Shaping an antibody against an Enterococcus cellobiose transporter subunit

The starting design is an antibody Fv whose heavy chain (HC) and light chain (LC) sit across a helix and neighboring loops of PTS cellobiose transporter subunit IIB, from an unclassified Enterococcus. All structures and binding outcomes here are predictions, with no experimental measurements behind them.

Target: MEKVVFIDRSTLAGSLIKIFARNIQMLSEDQISVTVLTPERLASYRFSQEKIVLVDPLLSLTDPMIHQTIPPRIKRLSFPAKHYSGMNTEGILELIQQA

Starting design: VH: EVKLEESGGGLVQPGGSMKLSCAASGFTFRDYDLDWVRQSPEKGLEWVAEIDDYNQGGAIHYAESVKGRFTVSRDDSKSSVYLQMNSLRAEDTGIYYCSGYDYFYWGQGTLVTVSA VL: QVVLTQSPGIMSASPGEKVTITCSASSSVLIVYWFQQKPGTSPKLWIYSTHYLRSGVPARFRGSGSGTSYSLTISRMEAEDAATYYCQQLNKTPWTFGGGTKLEIK

Backbone model:
Amino acid sequence: MEKVVFIDRSTLAGSLIKIFARNIQMLSEDQISVTVLTPERLASYRFSQEKIVLVDPLLSLTDPMIHQTIPPRIKRLSFPAKHYSGMNTEGILELIQQA
Amino acid sequence: EVKLEESGGGLVQPGGSMKLSCAASGFTFRDYDLDWVRQSPEKGLEWVAEIDDYNQGGAIHYAESVKGRFTVSRDDSKSSVYLQMNSLRAEDTGIYYCSGYDYFYWGQGTLVTVSA
Amino acid sequence: QVVLTQSPGIMSASPGEKVTITCSASSSVLIVYWFQQKPGTSPKLWIYSTHYLRSGVPARFRGSGSGTSYSLTISRMEAEDAATYYCQQLNKTPWTFGGGTKLEIK
């Protein structure tokens, strides 16, 4: 099981980030486990074997809360706009698998 | 195996109170939102409330028709979600389901009847 | 709130017949979920995010659509497909459901 973190700026139920997370888990048949965090919860999150962090495109990767909190060994990217706006779950799945 | 089991339904008079429980197993409970959805012949399926997972700060959302009367809560140490229902009305009658893992899993439902 | 209107409300189909159930949204949404419900049971997620089949759902099912117009199609009706089908939107709270389509076998 591969572990991945998504950072979600949205406080709304049913955010696109949450939908992506569950679709990835189901399409991967639970071979990928996705934890969705807000920036506030990121500060207390203990990273271990996470492969990648994908960040809501409305957040900046250079925000100190995001940049300084994620261990340097863990790859971090923004959700690609083309996949995010089009709800392209397969595109995100491929990105996770290739990381 | 993922399981959700609602309990606490029954007959109650208008203006009364009732608390529903949903016990869950088979997944890391604190990582998932939990929703209450009710079903009646008159209104069909109707979302009632949602409590976000721990990693989202446990934010709470209500349908407008229940706001101020219903309170959702969760106890992650017991893998349980609760719905406290106050000031019950006839239109609150229905089968109440708890649903998790973004609606992939549902309990069997518990019947709430609000009748004089 | 986003109103989902399902059509038809009730229909019958013979074995092997193609079935199409529609879900029309009052304003644009990105995706819908589809649920199957049989009498005396809770809803089961059948199709998620418009077109992904839940594990164990037969390949004869297909979901499609975008914007305000969505559909669930069964390429060849089977007796076990008789059920009520609901669509749901998760674009904007409240998370509304369609009124359901009761599909019967002839």
């Amino acid at each position: 099981m591969e572990k991945v973190v998504f950072i979600d700026r949205s406080t709304l139920a049913g955010s696109l980030i949450k939908i992506f997370a569950r679709n990835i888990q189901m399409l991967s048949e639970d071979q990928i486990s996705v934890t969705v965090l807000t920036p506030e919860r990121l500060a207390s999150y203990r990273f271990s074997q996470e492969k990648i962090v994908l960040v809501d495109p409305l957040l900046s990767l250079t925000d100190p809360m995001i940049h300084q909190t994620i261990p340097p060994r863990i790859k971090r990217l923004s959700f690609p706009a083309k996949h995010y706006s089009g709800m392209n779950t397969e595109g995100i799945l491929e990105l996770i698998q290739q990381a | 195996e993922v399981k959700l089991e609602e309990s606490g339904g029954g007959l109650v008079q208008p203006g009364g109170s009732m608390k529903l429980s949903c016990a869950a197993s088979g997944f890391t409970f604190r990582d998932y939102d939990l929703d209450w959805v009710r079903q009646s012949p008159e209104k069909g399926l109707e979302w009632v409330a949602e409590i976000d997972d721990y990693n989202q700060g446990g934010a709470i959302h209500y349908a407008e028709s229940v706001k101020g009367r219903f309170t959702v809560s969760r106890d992650d140490s017991k893998s349980s979600v609760y719905l406290q229902m106050n000031s019950l009305r006839a239109e609150d009658t229905g089968i109440y389901y708890c649903s998790g893992y973004d609606y992939f899993y549902w309990g069997q439902g518990t019947l709430v009847t609000v009748s004089a | 709130q986003v109103v989902l209107t399902q059509s038809p409300g009730i229909m019958s189909a013979s074995p092997g017949e193609k079935v199409t159930i529609t879900c029309s949204a009052s304003s644009s949404v990105l995706i819908v979920y589809w649920f199957q419900q049989k009498p005396g049971t809770s809803p089961k997620l059948w199709i998620y995010s418009t077109h992904y089949l839940r594990s164990g759902v037969p390949a004869r099912f297909r979901g499609s659509g975008s914007g305000t117009s969505y559909s669930l199609t069964i390429s060849r009706m089977e007796a076990e497909d008789a059920a009520t089908y609901y669509c749901q939107q998760l674009n904007k709270t409240p998370w509304t459901f369609g009124g359901g389509t009761k599909l019967e076998i002839k």

Numbering is sequential along each chain, and residues without an HC or LC label belong to the target. HC D33 and HC D52 form salt bridges with K18, HC D102 pairs with R22, and HC Y54 rests against R41. Aromatic rings from both chains cover M26, while LC S49 and LC Y52 hydrogen bond to N23 and E90, respectively. Each mutant is built on the template, the best design so far.

1. Problem: Is the grip weakened or strengthened by HC G to N at position 57, HC D to Q at 102, LC S to A at 49 and LC Y to F at 52? Solution: It is predicted to weaken greatly. The mutations remove the charge facing R22 and the hydroxyls serving N23 and E90. No reliable pose emerges, and their effects cannot be separated.

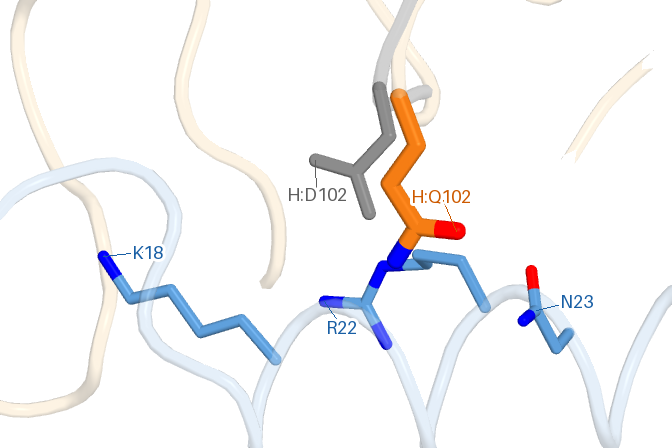
HC D to Q at position 102 is overlaid on the template pose, old side chain gray and new orange, with target K18, R22 and N23 in blue. In every panel, a dashed line is a polar contact in that particular model; only those that persist from model to model count as bonds in the text.

2. Problem: Do LC S to L at position 49 and LC Y to H at 52 make a better binder? Solution: No, it is predicted far worse. Leucine cannot keep serine's hydrogen bond to N23, and histidine may cover L27, T89 and E90 less well, though the mutant's placement is uncertain.

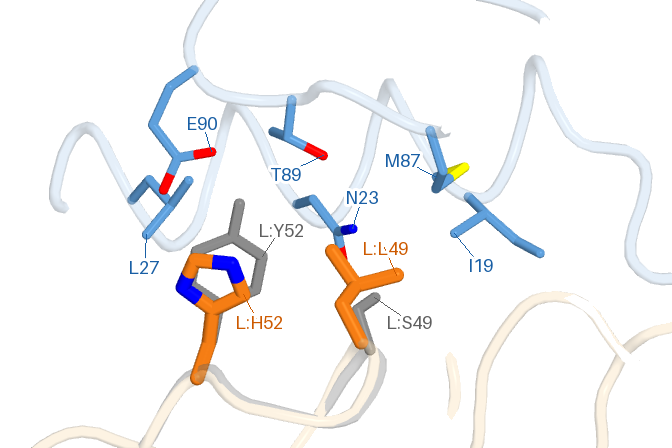
LC S to L at position 49 and Y to H at 52 are overlaid on the template pose near target N23, L27 and E90.

3. Problem: How does LC Y to G at position 33 compare with the template? Solution: Predicted binding is much weaker. The tyrosine only grazes N23, so its contacts hardly explain this. Its ring may support the surrounding loops, but there is no dependable pose to check.

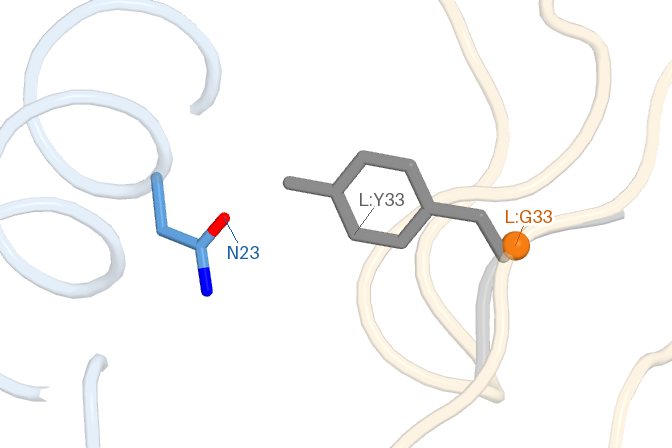
LC Y to G at position 33 is shown beside target N23.

4. Problem: Which binds more strongly, HC E to F at position 50 or the template? Solution: The template, by a wide predicted margin. Glutamate makes only glancing contact with A13. A bulky ring might crowd this spot, although the mutant cannot be placed with confidence.

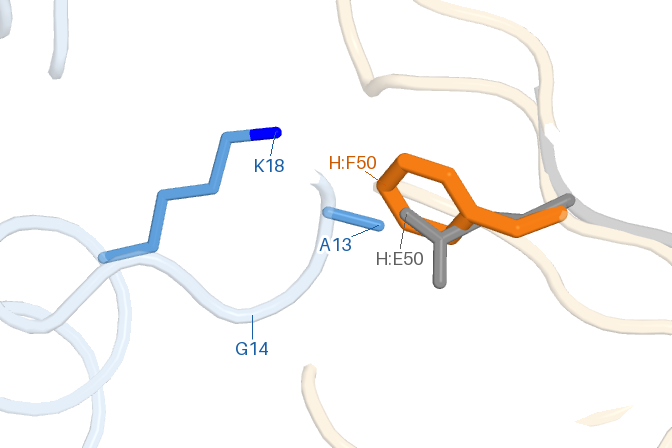
HC E to F at position 50 is overlaid on the template pose near target A13, G14 and K18.

5. Problem: Does the fit improve with HC D to E at position 33, HC Y to F at 54, HC Q to L at 56 and LC T to S at 93? Solution: No, predicted binding worsens sharply. HC D33 and HC Q56 both meet K18, so the lysine's polar surroundings may be disturbed. Without a trustworthy pose, that remains a guess.

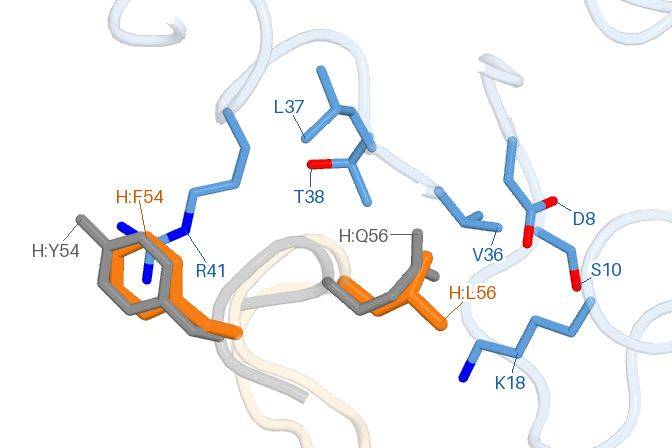
HC Q to L at position 56 and Y to F at 54 are overlaid on the template pose near target K18 and R41.

6. Problem: Does HC Q to S at position 56 weaken or strengthen the grip? Solution: It greatly strengthens the predicted grip, and this mutant becomes the template. Glutamine leans on K18, whereas serine hydrogen bonds to it. HC D53 gains a salt bridge to K18 too, perhaps because serine leaves more room. Elsewhere, LC Y33 gains a bond to N23 and LC Y52 loses its bond to E90.

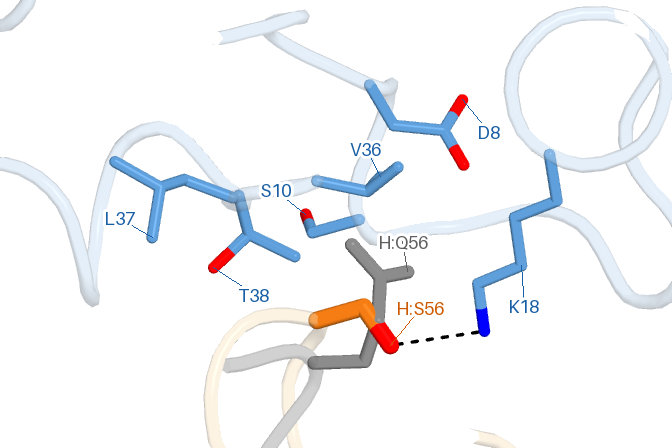
HC Q to S at position 56 is shown with target K18, V36 and L37.

7. Problem: Do HC D to Y at position 52 and HC D to L at 102 make a better binder? Solution: Yes, it is predicted better, and both carry forward. Tyrosine trades a K18 salt bridge for packing against T11 and K18, while leucine keeps contact with R22 and adds I19. HC A59 and HC H61 also engage T11. Broader packing plausibly outweighs the lost charge pair.

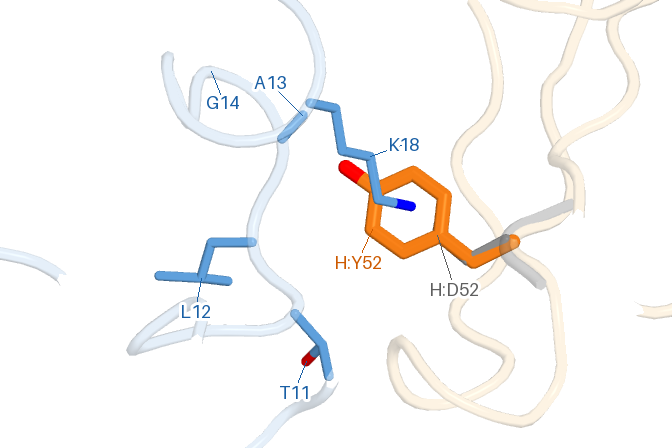
HC D to Y at position 52 is shown with target T11 and K18.

8. Problem: How does binding change with HC Y to E at position 54 and HC G to D at 57? Solution: It is predicted weaker than the template's. The new aspartate forms a salt bridge with R41, but glutamate keeps only the backbone hydrogen bond there. Losing the ring's packing, along with the bond from LC Y52 to E90, may outweigh the gain.

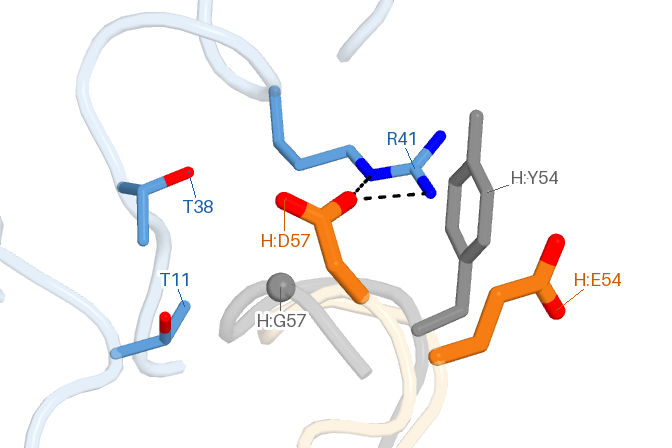
HC Y to E at position 54 and G to D at 57 are shown with target T38 and R41.

9. Problem: Which binds more strongly, the template or HC Y to E at position 54 with LC Y to L at 52? Solution: Neither; they are predicted about equal, so the template stays. Glutamate replaces ring packing on R41 with a salt bridge. Leucine keeps L27 but releases T89 and E90, and LC H51 picks up E90. The trades seem to cancel.

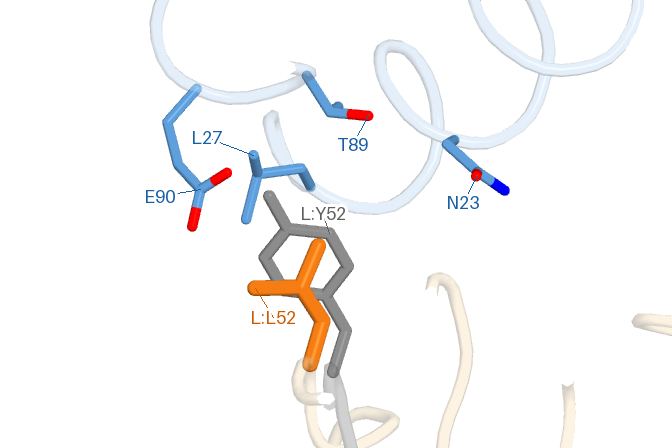
LC Y to L at position 52 is shown with target L27, T89 and E90.

10. Problem: Do HC Y to I at position 52 and HC F to W at 104 improve complementarity? Solution: No, predicted binding worsens. Tryptophan meets M26 as phenylalanine does, while isoleucine lies along T11, L12 and A13 and leaves K18. HC D33 also switches from K18 to R22, so the lysine may be left underserved.

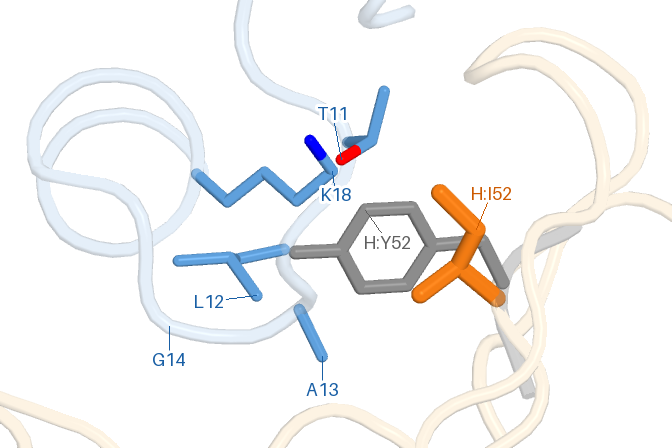
HC Y to I at position 52 is shown with target T11, L12, A13 and K18.

11. Problem: Does HC D to E at position 33 weaken or strengthen the grip? Solution: It greatly weakens the predicted grip. The longer acid bridges both K18 and R22, but no longer packs against K18, and HC H61 loses its bond to the T11 backbone. The extra reach may come at the cost of local fit.

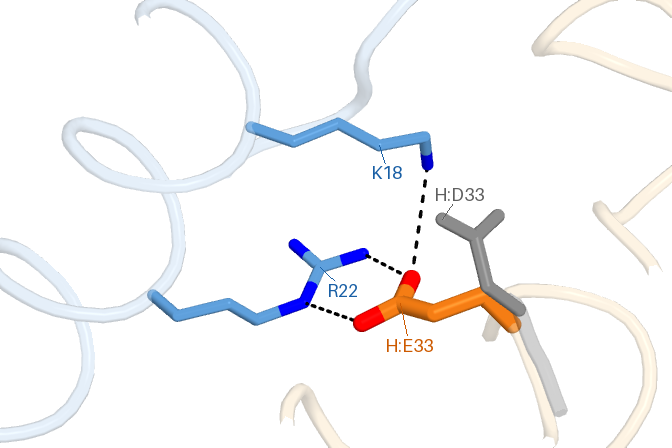
HC D to E at position 33 is shown with target K18 and R22.

12. Problem: Is HC Y to P at position 52 the better binder? Solution: No, it is predicted worse. Proline leaves K18 and merely brushes T11. HC A59 and HC H61 lose contacts with T11, and HC Y54 stops packing against R41, suggesting that the loop shifts.

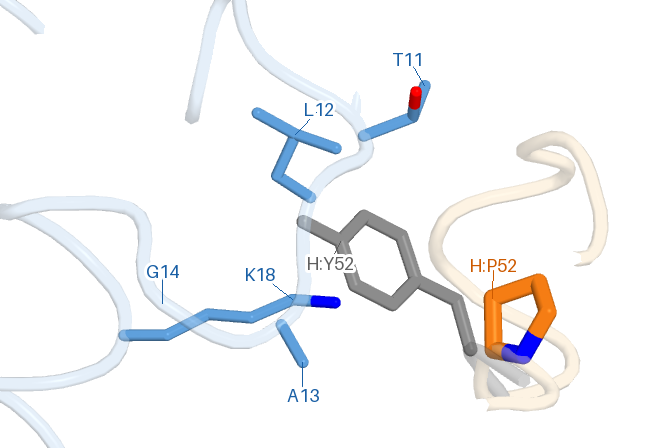
HC Y to P at position 52 is shown with target T11 and K18.

13. Problem: How does binding change with HC Y to E at position 54, HC Y to F at 101 and LC N to V at 91? Solution: It is predicted tighter, and this mutant becomes the template. Glutamate pairs with R41, and phenylalanine keeps the packing on R22, Q25 and M26 without tyrosine's hydrogen bonds. Valine meets hydrophobic L16, whereas asparagine only skims G14. That contact may help, but no mutation is isolated here.

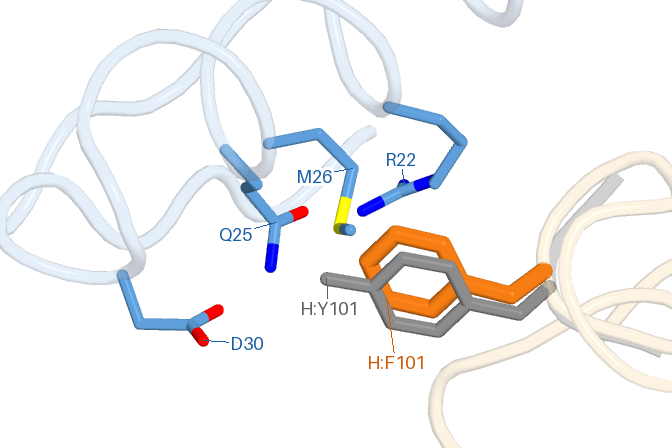
HC Y to F at position 101 is shown with target R22, Q25, M26 and D30.

14. Problem: Which binds more strongly, the template or HC Y to F at position 32 with HC G to S at 57 and LC Y to W at 48? Solution: The template is predicted far stronger. Phenylalanine lacks the hydroxyl for bonding to Q25, and tryptophan may crowd N23, M26 and L27. Both ideas are tentative, since the mutant finds no convincing pose.

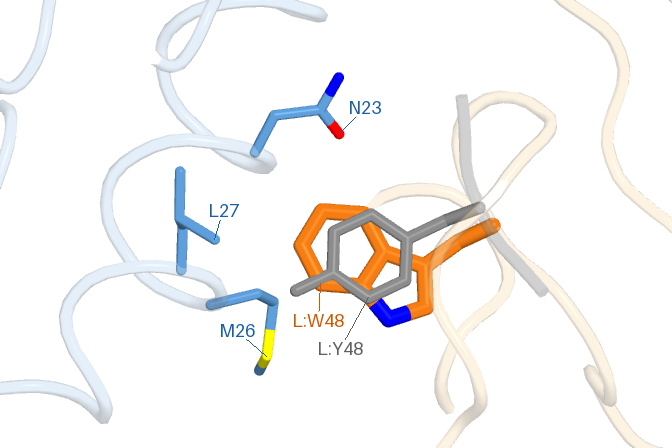
LC Y to W at position 48 is shown with target N23, M26 and L27.

15. Problem: Does HC G to D at position 57 improve complementarity? Solution: No, predicted binding is essentially unchanged, and the template stays. Aspartate adds packing and a salt bridge at R41, which glycine scarcely reaches. HC N55 loses its backbone bond with T38 and LC T93 leaves A13, possibly offsetting the gain.

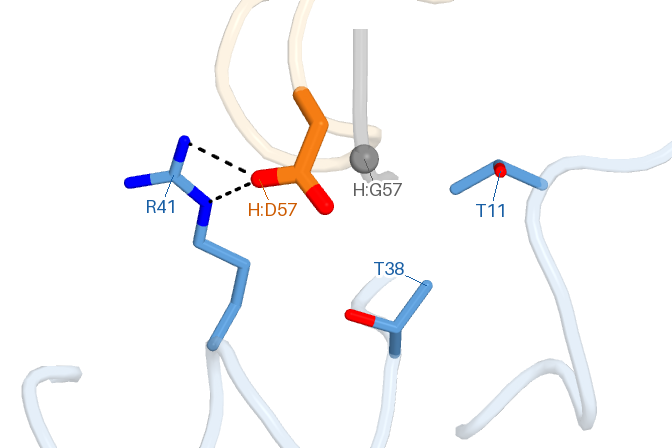
HC G to D at position 57 is shown with target T11, T38 and R41.

16. Problem: Is the grip weakened or strengthened by HC D to E at position 33, HC G to D at 57, LC Y to L at 52 and LC W to F at 95? Solution: It is predicted to strengthen, and all four carry forward. HC E33 bridges K18 and R22, and HC D57 pairs with R41. LC L52 covers L27 and T89, LC H51 bonds to E90, and LC F95 retains A13 and G14. HC E33 makes the same bridges in the much poorer mutant 11, so they alone cannot explain this result; context seems to matter.

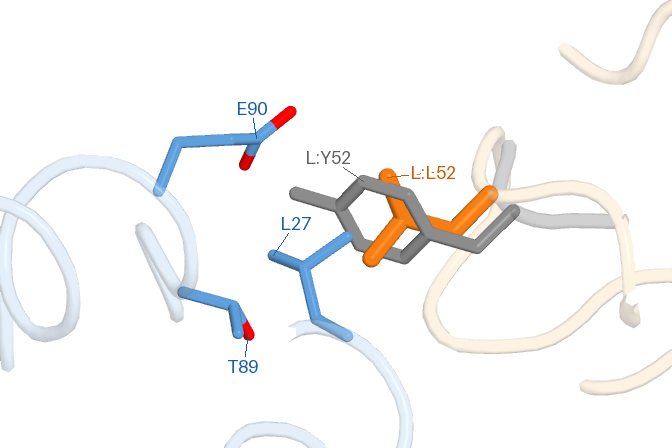
LC Y to L at position 52 is shown with target L27, T89 and E90.

17. Problem: Do HC Y to T at position 32, HC N to Y at 55 and LC Y to M at 48 make a better binder? Solution: No, it is predicted worse. The new tyrosine adds T35, T38 and Y45, and methionine adds L27. However, threonine gives up Q25 and most contact with R22, while HC E33 and HC D53 lose their K18 salt bridges. Those losses probably dominate.

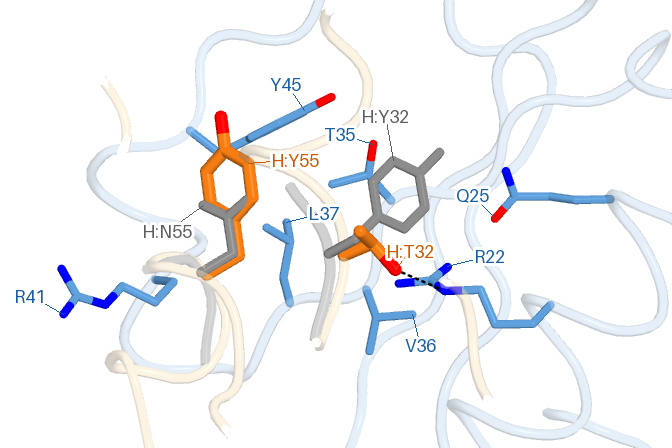
HC N to Y at position 55 and Y to T at 32 are shown with target R22, Q25, T35, L37 and Y45.

The best design is mutant 16, which also inherits the mutations of mutants 6, 7 and 13. Its interface is confidently modelled, and it is predicted to bind far better than the start.

Final design: VH: EVKLEESGGGLVQPGGSMKLSCAASGFTFRDYELDWVRQSPEKGLEWVAEIYDENSDGAIHYAESVKGRFTVSRDDSKSSVYLQMNSLRAEDTGIYYCSGFLYFYWGQGTLVTVSA VL: QVVLTQSPGIMSASPGEKVTITCSASSSVLIVYWFQQKPGTSPKLWIYSTHLLRSGVPARFRGSGSGTSYSLTISRMEAEDAATYYCQQLVKTPFTFGGGTKLEIK

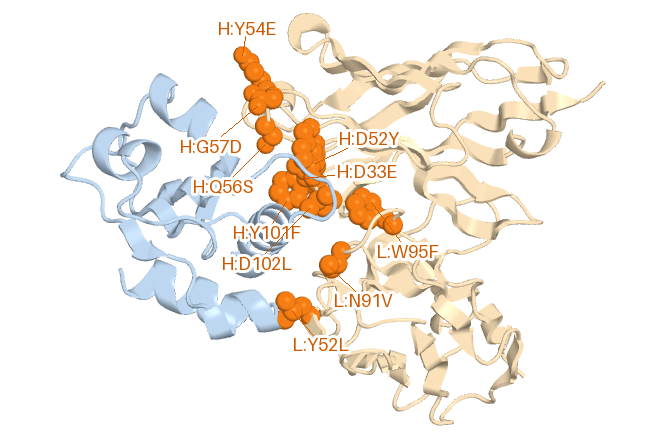
The final complex shows the target in pale blue and the binder in pale orange, with side chains changed from the start as orange spheres.

The predictions favor a binder that surrounds K18 with a small hydrogen bonding serine at HC 56, acids at HC 33 and HC 53, and a tyrosine at HC 52 that also covers T11. Along the helix, they favor hydrophobic side chains, though these arrive in combinations: HC L102 against I19 and R22, HC F101 and HC F104 against M26, and LC V91 against L16. R41 accepts nearby acids, but an added salt bridge does not guarantee a gain.

The predictions argue against stripping contacts from K18, replacing LC Y33 with glycine, or placing phenylalanine at HC 50 or proline at HC 52. Mutants that alter HC Y32, LC Y48 or LC S49 also fare poorly, always alongside other mutations. Glutamate at HC 33 is favored only with the accompanying changes of mutant 16.